Editing a nanobody against a DUF732 domain-containing protein from Auritidibacter

Target sequence: MRLRHLSLITLATGLALTGCSSGGDDALEDSCEQLQGLPEPADEGFIEQAEEIKNNASDEQLRHGIDQVISMAEILEDHRTGDTSDTDAYAEVVELADDDEFVDGMTYLQDHCEVQF

Starting nanobody: QVQLVESGGGLVQAGDSLRLSCAASGRTLYTLLAGWFRQALGKEREFVAVIIWVDGTTYYTDSVKGRFTISRDNAKNTVYLQMNSLKPEDTAVYYCARSPRLDLSLLEREGLYDYWGQGTQVTVSS

Folding the sequences together gives this model.
Amino acid sequence: MRLRHLSLITLATGLALTGCSSGGDDALEDSCEQLQGLPEPADEGFIEQAEEIKNNASDEQLRHGIDQVISMAEILEDHRTGDTSDTDAYAEVVELADDDEFVDGMTYLQDHCEVQF
Amino acid sequence: QVQLVESGGGLVQAGDSLRLSCAASGRTLYTLLAGWFRQALGKEREFVAVIIWVDGTTYYTDSVKGRFTISRDNAKNTVYLQMNSLKPEDTAVYYCARSPRLDLSLLEREGLYDYWGQGTQVTVSS
Repeated sequence: MRLRHLSLITLATGLALTGCSSGGDDALEDSCEQLQGLPEPADEGFIEQAEEIKNNASDEQLRHGIDQVISMAEILEDHRTGDTSDTDAYAEVVELADDDEFVDGMTYLQDHCEVQF
Repeated sequence: QVQLVESGGGLVQAGDSLRLSCAASGRTLYTLLAGWFRQALGKEREFVAVIIWVDGTTYYTDSVKGRFTISRDNAKNTVYLQMNSLKPEDTAVYYCARSPRLDLSLLEREGLYDYWGQGTQVTVSS
């Protein structure tokens, strides 16, 4: 256990350095990169992947934005599986897009993650 | 405030291809519809193509079906119009347009679109 002495010194300085307040920005940037890698919201598997990104994210506004994308993707899934017609699916999307929380969430993703769903 | 800027217009010969681009800049608003209209000299502006942003579904006026393709790029917030097999009748100023609204019965109506570019000239010589 030769290196315990130096590891402890490194730990003390390393952990204190996370207090530079950049940790939140790095985690947000990592989550944004994952969002940019998602398939289209209408694609199979989108919701599961989006939920995984949300569950690993700590930024409340990012989690809220991902929830809004999931709500839209659920409408599109019902359409893809034949449960709703084109007209009914788009009417639901329009209704969702009239919601301030949806617009705020999608705008946050566009402004901070440079992705538009 | 959203600003739409078209590019890619020019003078070409019949049978040639062109690709138009429409980039959005400024404060971003959520887009449900993005489309292209065109206006030939002395004529009213007419619908060309539209894409529904959320799922990529497209609609075209009959005279361009099979020759023109509309597409969009989420990461660049940009809409494209690929124009193949151009004809002199395609000569016009091309405008991109966007709307935060969606109504399948009004896709071809100018009044549905809230944001417009300034236009780019496409000229097809015979």

The site combines helical target residues, including Met72, Leu76, Tyr90, Val94, Phe102 and Met106, with loop residues such as Glu40, Gln116 and Phe117. All three CDRs and part of the framework meet it. Numbering runs sequentially along each chain, not by an antibody scheme. Every structure and outcome here comes from computational prediction, with nothing measured in an assay. Each candidate edits the current lead, initially the starting nanobody, and is compared with it.

Candidate 1. The edit is p.Thr31Phe in CDR1, where threonine just brushes target Gln116. It is predicted to improve binding, and this becomes the current lead. Phenylalanine touches Gln116 just as lightly, so the contacts do not explain the gain.

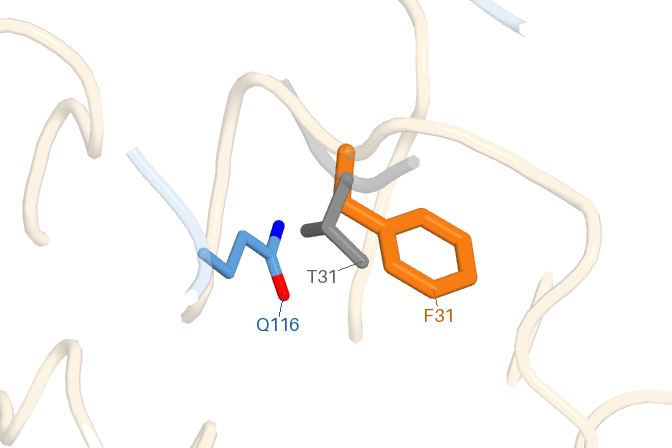
The p.Thr31Phe edit beside target Gln116, with the old side chain gray, the new one orange and target residues blue. Only one of the repeated predictions is pictured each time, with dashes for its possible hydrogen bonds; the discussion ignores those that don't recur across predictions.

Candidate 2. At the base of CDR3, p.Arg98Asp replaces an arginine that grazes target Gln116. This is predicted to impair binding severely and is dropped. No reliable complex emerges. So slight a contact hardly accounts for that, but reversing the charge may unsettle CDR3 or repel this acidic target.

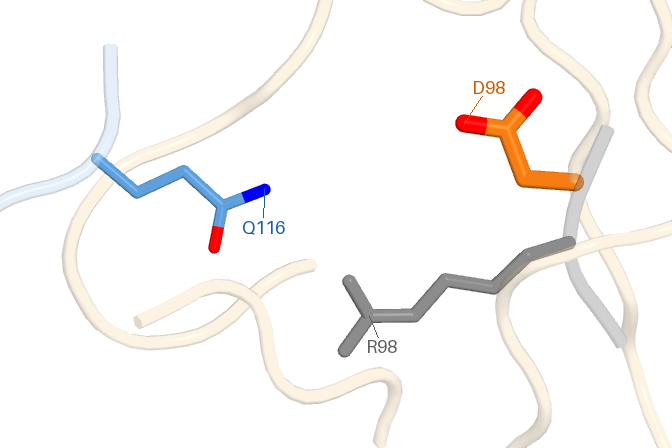
The p.Arg98Asp edit near target Gln116.

Candidate 3. Arg27 in CDR1 hydrogen-bonds to target Gln110, and p.Arg27Met substitutes a long, uncharged side chain. The edit is predicted to be beneficial and joins Phe31 in the current lead. Methionine only skims target Asp111, while the backbone of binder Phe31 gains a hydrogen bond to target Gln116. The benefit may come from how the loop settles, and the arginine's bond seems dispensable.

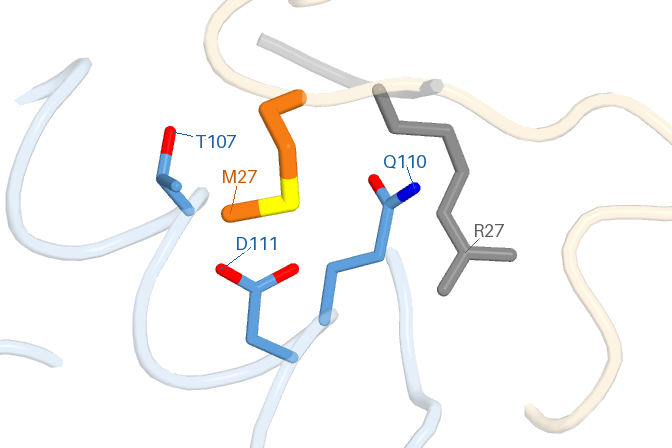
The p.Arg27Met edit with target Thr107, Gln110 and Asp111.

Candidate 4. This combines p.Leu32Phe, p.Val54Ile and p.Leu104Tyr, one in each CDR. Leu32 rests on target Val94 and Ala97, Val54 on target Met72, Leu76 and Val93, and Leu104 on target Tyr90. Together they are predicted to weaken binding greatly, and none is kept. The nanobody can no longer be placed with confidence. Each edit adds bulk at an existing hydrophobic contact, so crowding is plausible, though no single edit can be blamed.

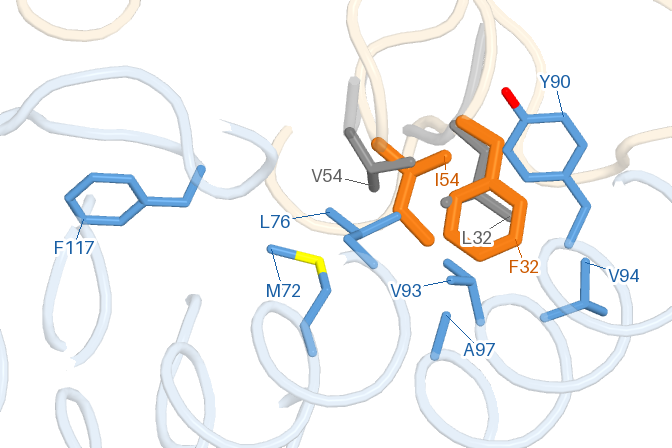
The p.Val54Ile and p.Leu32Phe edits, overlaid on the earlier design's pose, with target Met72, Leu76, Val93, Val94 and Ala97.

Candidate 5. Here p.Leu104Phe alone changes a CDR3 leucine lying against target Tyr90. It is predicted to be strongly deleterious, so leucine stays. The model finds no dependable binding mode. Pairing aromatic rings can be favorable, but a rigid, flat ring probably fits this space less well than branched leucine.

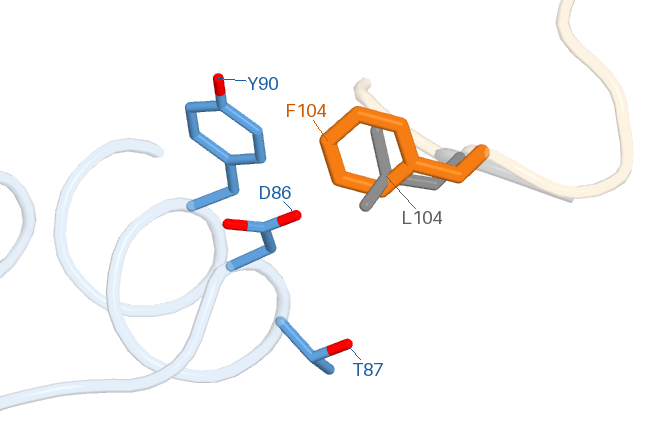
The p.Leu104Phe edit, overlaid on the earlier design's pose, with target Asp86, Thr87 and Tyr90.

Candidate 6. Asp55 in CDR2 both hydrogen-bonds to target Tyr90 and presses against it. The edit p.Asp55Thr is predicted to impair binding sharply and is discarded. The arrangement of the chains becomes uncertain. A carboxylate is a good acceptor for a tyrosine hydroxyl, and neutral, branched threonine probably cannot reproduce that bond's strength or geometry.

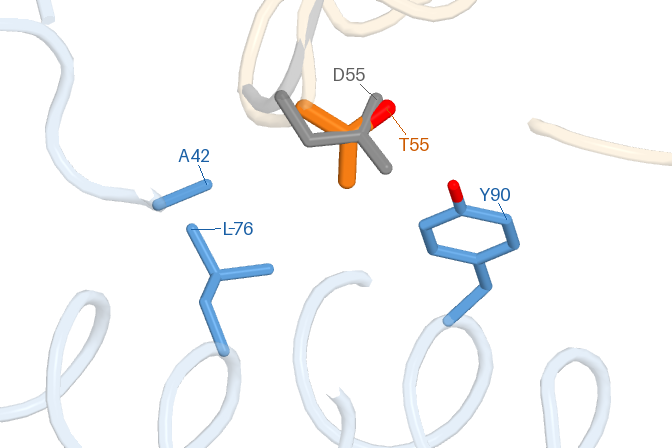
The p.Asp55Thr edit, overlaid on the earlier design's pose, with target Ala42, Leu76 and Tyr90.

Candidate 7. With p.Leu29Gly, CDR1 loses a side chain that has no consistent contact with the target. The change is predicted to be neutral, and the current lead keeps leucine. Glycine lightly touches target Val103, while binder Tyr30's packing on target Gln116 and binder Phe31's backbone bond to it both disappear. Neither those contacts nor the leucine seem essential.

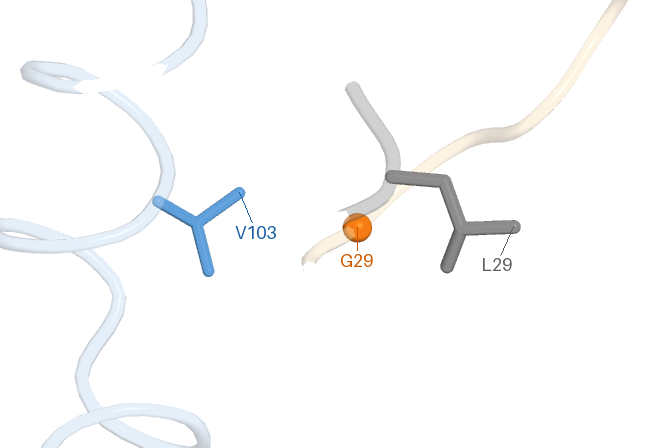
The p.Leu29Gly edit near target Val103.

Candidate 8. Next is p.Met27Thr, at the CDR1 methionine that skims target Asp111. It is predicted to weaken binding substantially, so methionine remains. No trustworthy complex forms, which the light contact does not explain. Arginine and methionine are both long and flexible, so a short side chain branching next to the backbone may distort the loop.

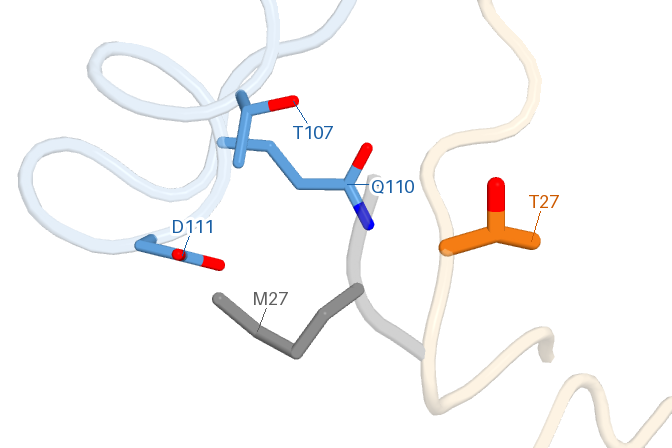
The p.Met27Thr edit, overlaid on the earlier design's pose, with target Thr107, Gln110 and Asp111.

Candidate 9. Ile52 in CDR2 sits against target Tyr90, and p.Ile52Thr makes it smaller and more polar. This is predicted to be highly deleterious and is not retained. The docking becomes unreliable. Threonine preserves the branching, so the likely problem is lost hydrophobic surface against the tyrosine ring.

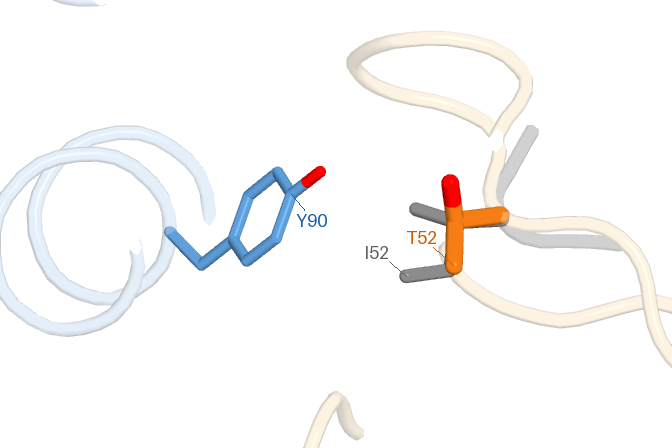
The p.Ile52Thr edit, overlaid on the earlier design's pose, with target Tyr90.

Candidate 10. The edit p.Val54Trp enlarges the CDR2 residue nestled among target Met72, Leu76 and Val93. It is predicted to impair binding heavily, and valine stays. The model cannot settle on a placement. Tryptophan is hydrophobic too, but its indole is probably far too large for a recess that suits valine.

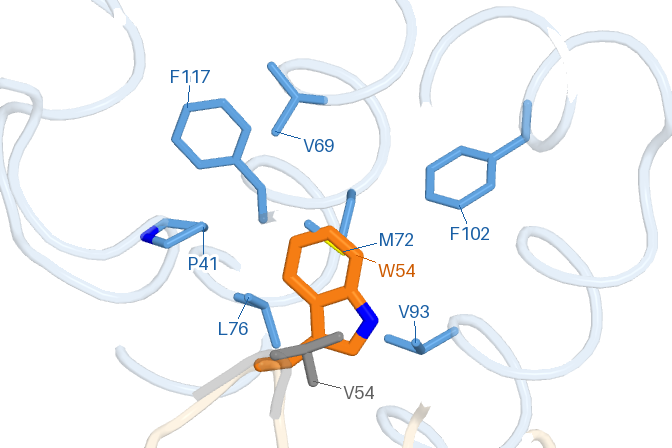
The p.Val54Trp edit, overlaid on the earlier design's pose, with target residues including Met72, Leu76, Val93 and Phe117.

Candidate 11. This brings together p.Thr57Asp in CDR2 with p.Leu102Tyr and p.Leu104Tyr in CDR3. Thr57 now only grazes target Tyr90, both leucines pack against that ring, and Leu102 also reaches target Val94. The set is predicted to be strongly deleterious and is abandoned. The nanobody shifts, and Asp57 hydrogen-bonds to Tyr90 but sits near the like charge of target Asp86. Tyr102 lies on target Thr87 and Tyr90, while Tyr104 merely brushes Thr87. CDR1 loses contacts with target Gln116 and Val94. Repulsion and extra bulk could both contribute.

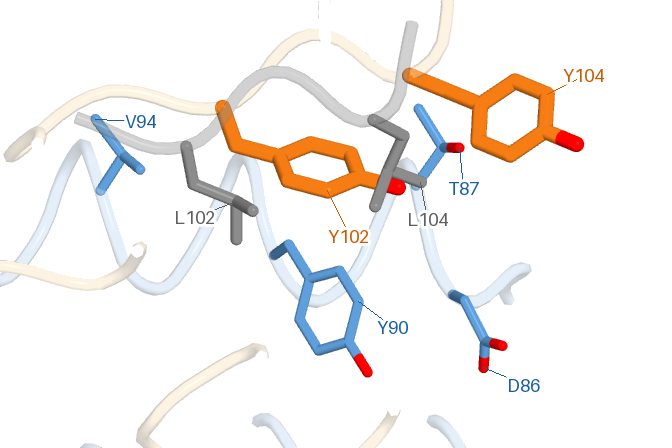
The p.Leu102Tyr and p.Leu104Tyr edits with target Asp86, Thr87, Tyr90 and Val94.

Candidate 12. The edits are p.Thr28Lys, p.Asp55Arg and p.Leu102Phe. Thr28 in CDR1 lightly meets target Thr107, Asp55 bonds to target Tyr90, and Leu102 covers target Tyr90 and Val94. The trio is predicted to weaken binding drastically, leaving the current lead unchanged. No convincing complex results. Adding positive charge against an acidic target does not help in this combination. Losing Asp55 is a reasonable suspect after candidate 6, but the effects cannot be separated.

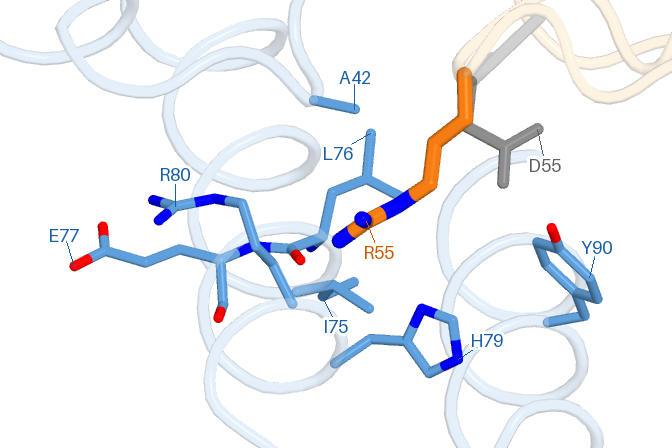
The p.Asp55Arg edit, overlaid on the earlier design's pose, with target residues including Leu76, Glu77, Arg80 and Tyr90.

Candidate 13. Now p.Tyr30Asp, p.Val54Ile and p.Leu102Lys go in together. Tyr30 in CDR1 packs against target Phe102, Met106, Gln116 and Phe117 and hydrogen-bonds to the Phe117 backbone. Val54 meets target Met72, Leu76 and Val93, and Leu102 meets target Tyr90 and Val94. These edits are predicted to impair binding severely, and all are dropped. The binding mode is left unresolved. Placing charges on largely nonpolar surfaces is probably costly, while isoleucine's own effect remains unknown.

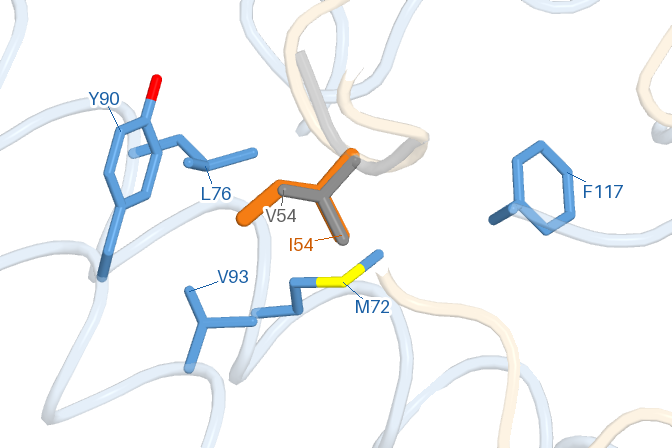
The p.Val54Ile edit, overlaid on the earlier design's pose, with target Met72, Leu76, Tyr90, Val93 and Phe117.

Candidate 14. This combines p.Leu29Gly and p.Phe31Thr in CDR1 with p.Pro100Thr in CDR3. Leu29 and Pro100 make no lasting target contact, while Phe31 bonds through its backbone to target Gln116. The combination is predicted to strengthen binding and becomes the current lead, with position 31 back to threonine. None of the new residues touches the target consistently. The nanobody shifts, however, and its Tyr30 gains packing on target Met72, while its Tyr30, Trp53 and Asn74 lose contacts with target Gln116. Altered loop flexibility may seat Tyr30 better. Gly29 alone was neutral, and no single edit can take the credit.

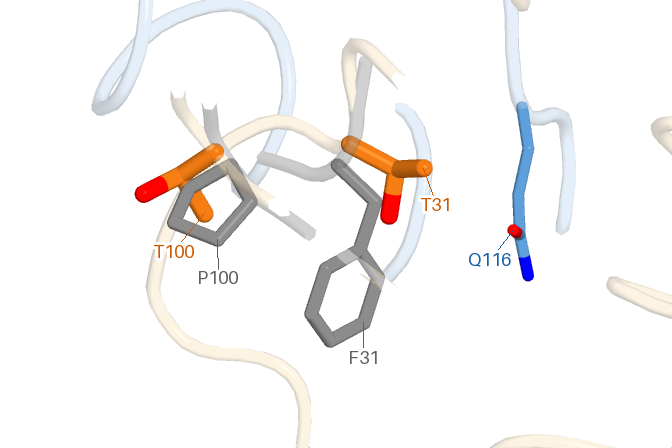
The p.Phe31Thr and p.Pro100Thr edits with target Gln116.

Candidate 15. The edit p.Asp55Ala trims the CDR2 aspartate that still bonds to and packs against target Tyr90. It is predicted to be severely deleterious, so aspartate is retained. The complex again lacks a reliable geometry. With both small alanine and polar threonine faring poorly, the carboxylate itself probably matters.

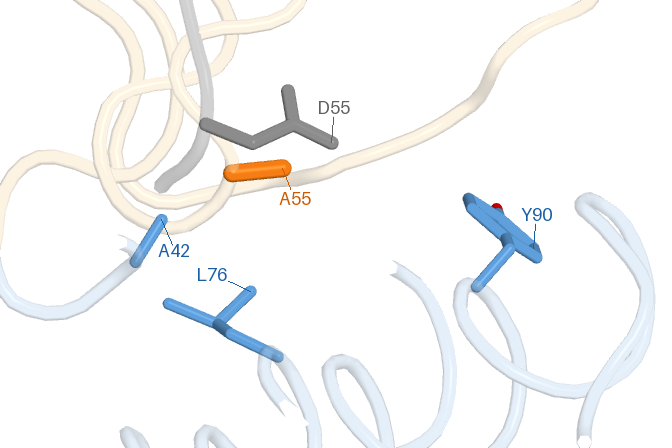
The p.Asp55Ala edit with target Ala42, Leu76 and Tyr90.

Candidate 16. In CDR2, p.Trp53Tyr swaps the ring of a residue that now only grazes target Phe117. This is predicted to weaken binding and is not adopted. Tyrosine makes no persistent target contact, and a new salt bridge from binder Lys76 to target Glu40 does not compensate. The larger indole may help by reaching Phe117 or by supporting neighboring loop residues.

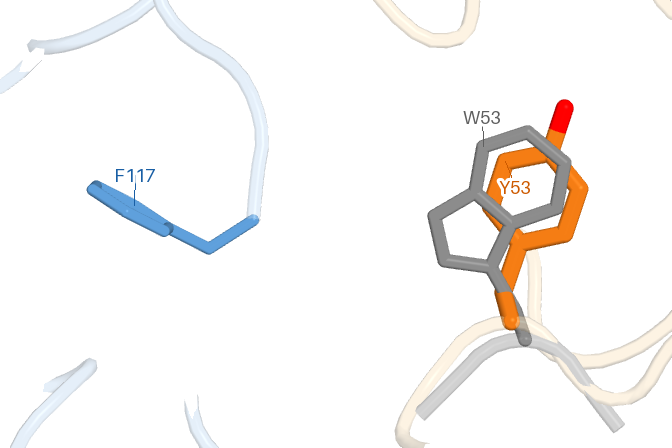
The p.Trp53Tyr edit near target Phe117.

Candidate 17. Tyr30 in CDR1 lies among target Met72, Ala97, Phe102, Met106 and Phe117 and hydrogen-bonds to the Phe117 backbone. The edit p.Tyr30Glu is predicted to impair binding greatly, so tyrosine stays. Glutamate makes only glancing contact with target Phe102 and Phe117, and the hydrogen bond is gone. A charged side chain probably cannot replace a ring that fills this hydrophobic pocket.

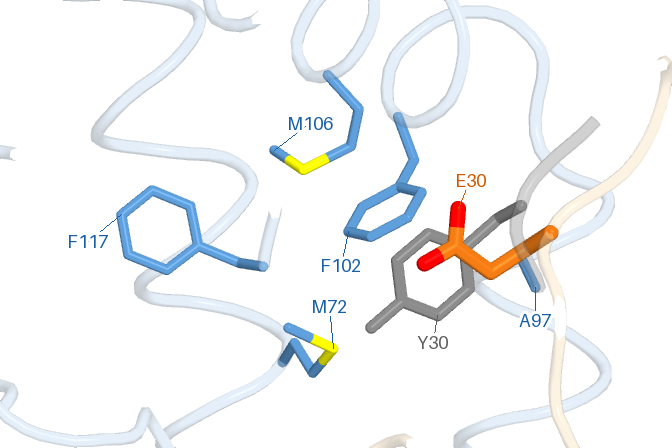
The p.Tyr30Glu edit with target Met72, Ala97, Phe102, Met106 and Phe117.

The best design overall is candidate 14, which carries p.Arg27Met, p.Leu29Gly and p.Pro100Thr relative to the start. It is predicted to bind far better than the starting nanobody, and its interface is modelled with confidence.

Final sequence: QVQLVESGGGLVQAGDSLRLSCAASGMTGYTLLAGWFRQALGKEREFVAVIIWVDGTTYYTDSVKGRFTISRDNAKNTVYLQMNSLKPEDTAVYYCARSTRLDLSLLEREGLYDYWGQGTQVTVSS

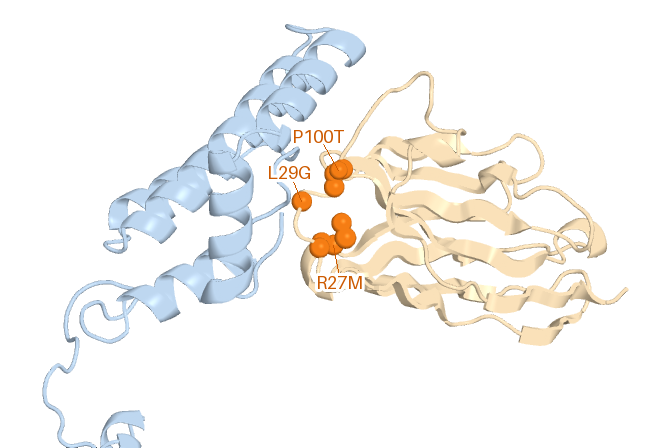
The whole final complex, with the target pale blue, the nanobody pale orange and side chains that differ from the start as orange spheres.

For this target, the predictions favor an aromatic anchor at binder position 30, where tyrosine fills the pocket around target Met72, Phe102, Met106 and Phe117 and bonds to the backbone. They also favor surrounding target Tyr90 with aliphatic side chains, binder Ile52, Leu102 and Leu104, with Asp55 as its hydrogen-bond partner. Compact Val54 suits target Met72, Leu76 and Val93, and binder Leu32 covers target Val94 and Ala97, although positions 32 and 102 were changed only in combinations. At the edge, framework Arg72 pairs with target Glu40 and framework Asn77 rests on target Gln116, both untested.

The predictions argue against charge in the Tyr30 pocket, tryptophan at binder position 54, an aromatic at 104, a small polar residue at 52 and any loss of Asp55. They also favor keeping binder Met27, Trp53 and Arg98, whose value exceeds what their light contacts suggest. The predicted gains come from loop positions at the margin of the interface, with the central side chains left intact.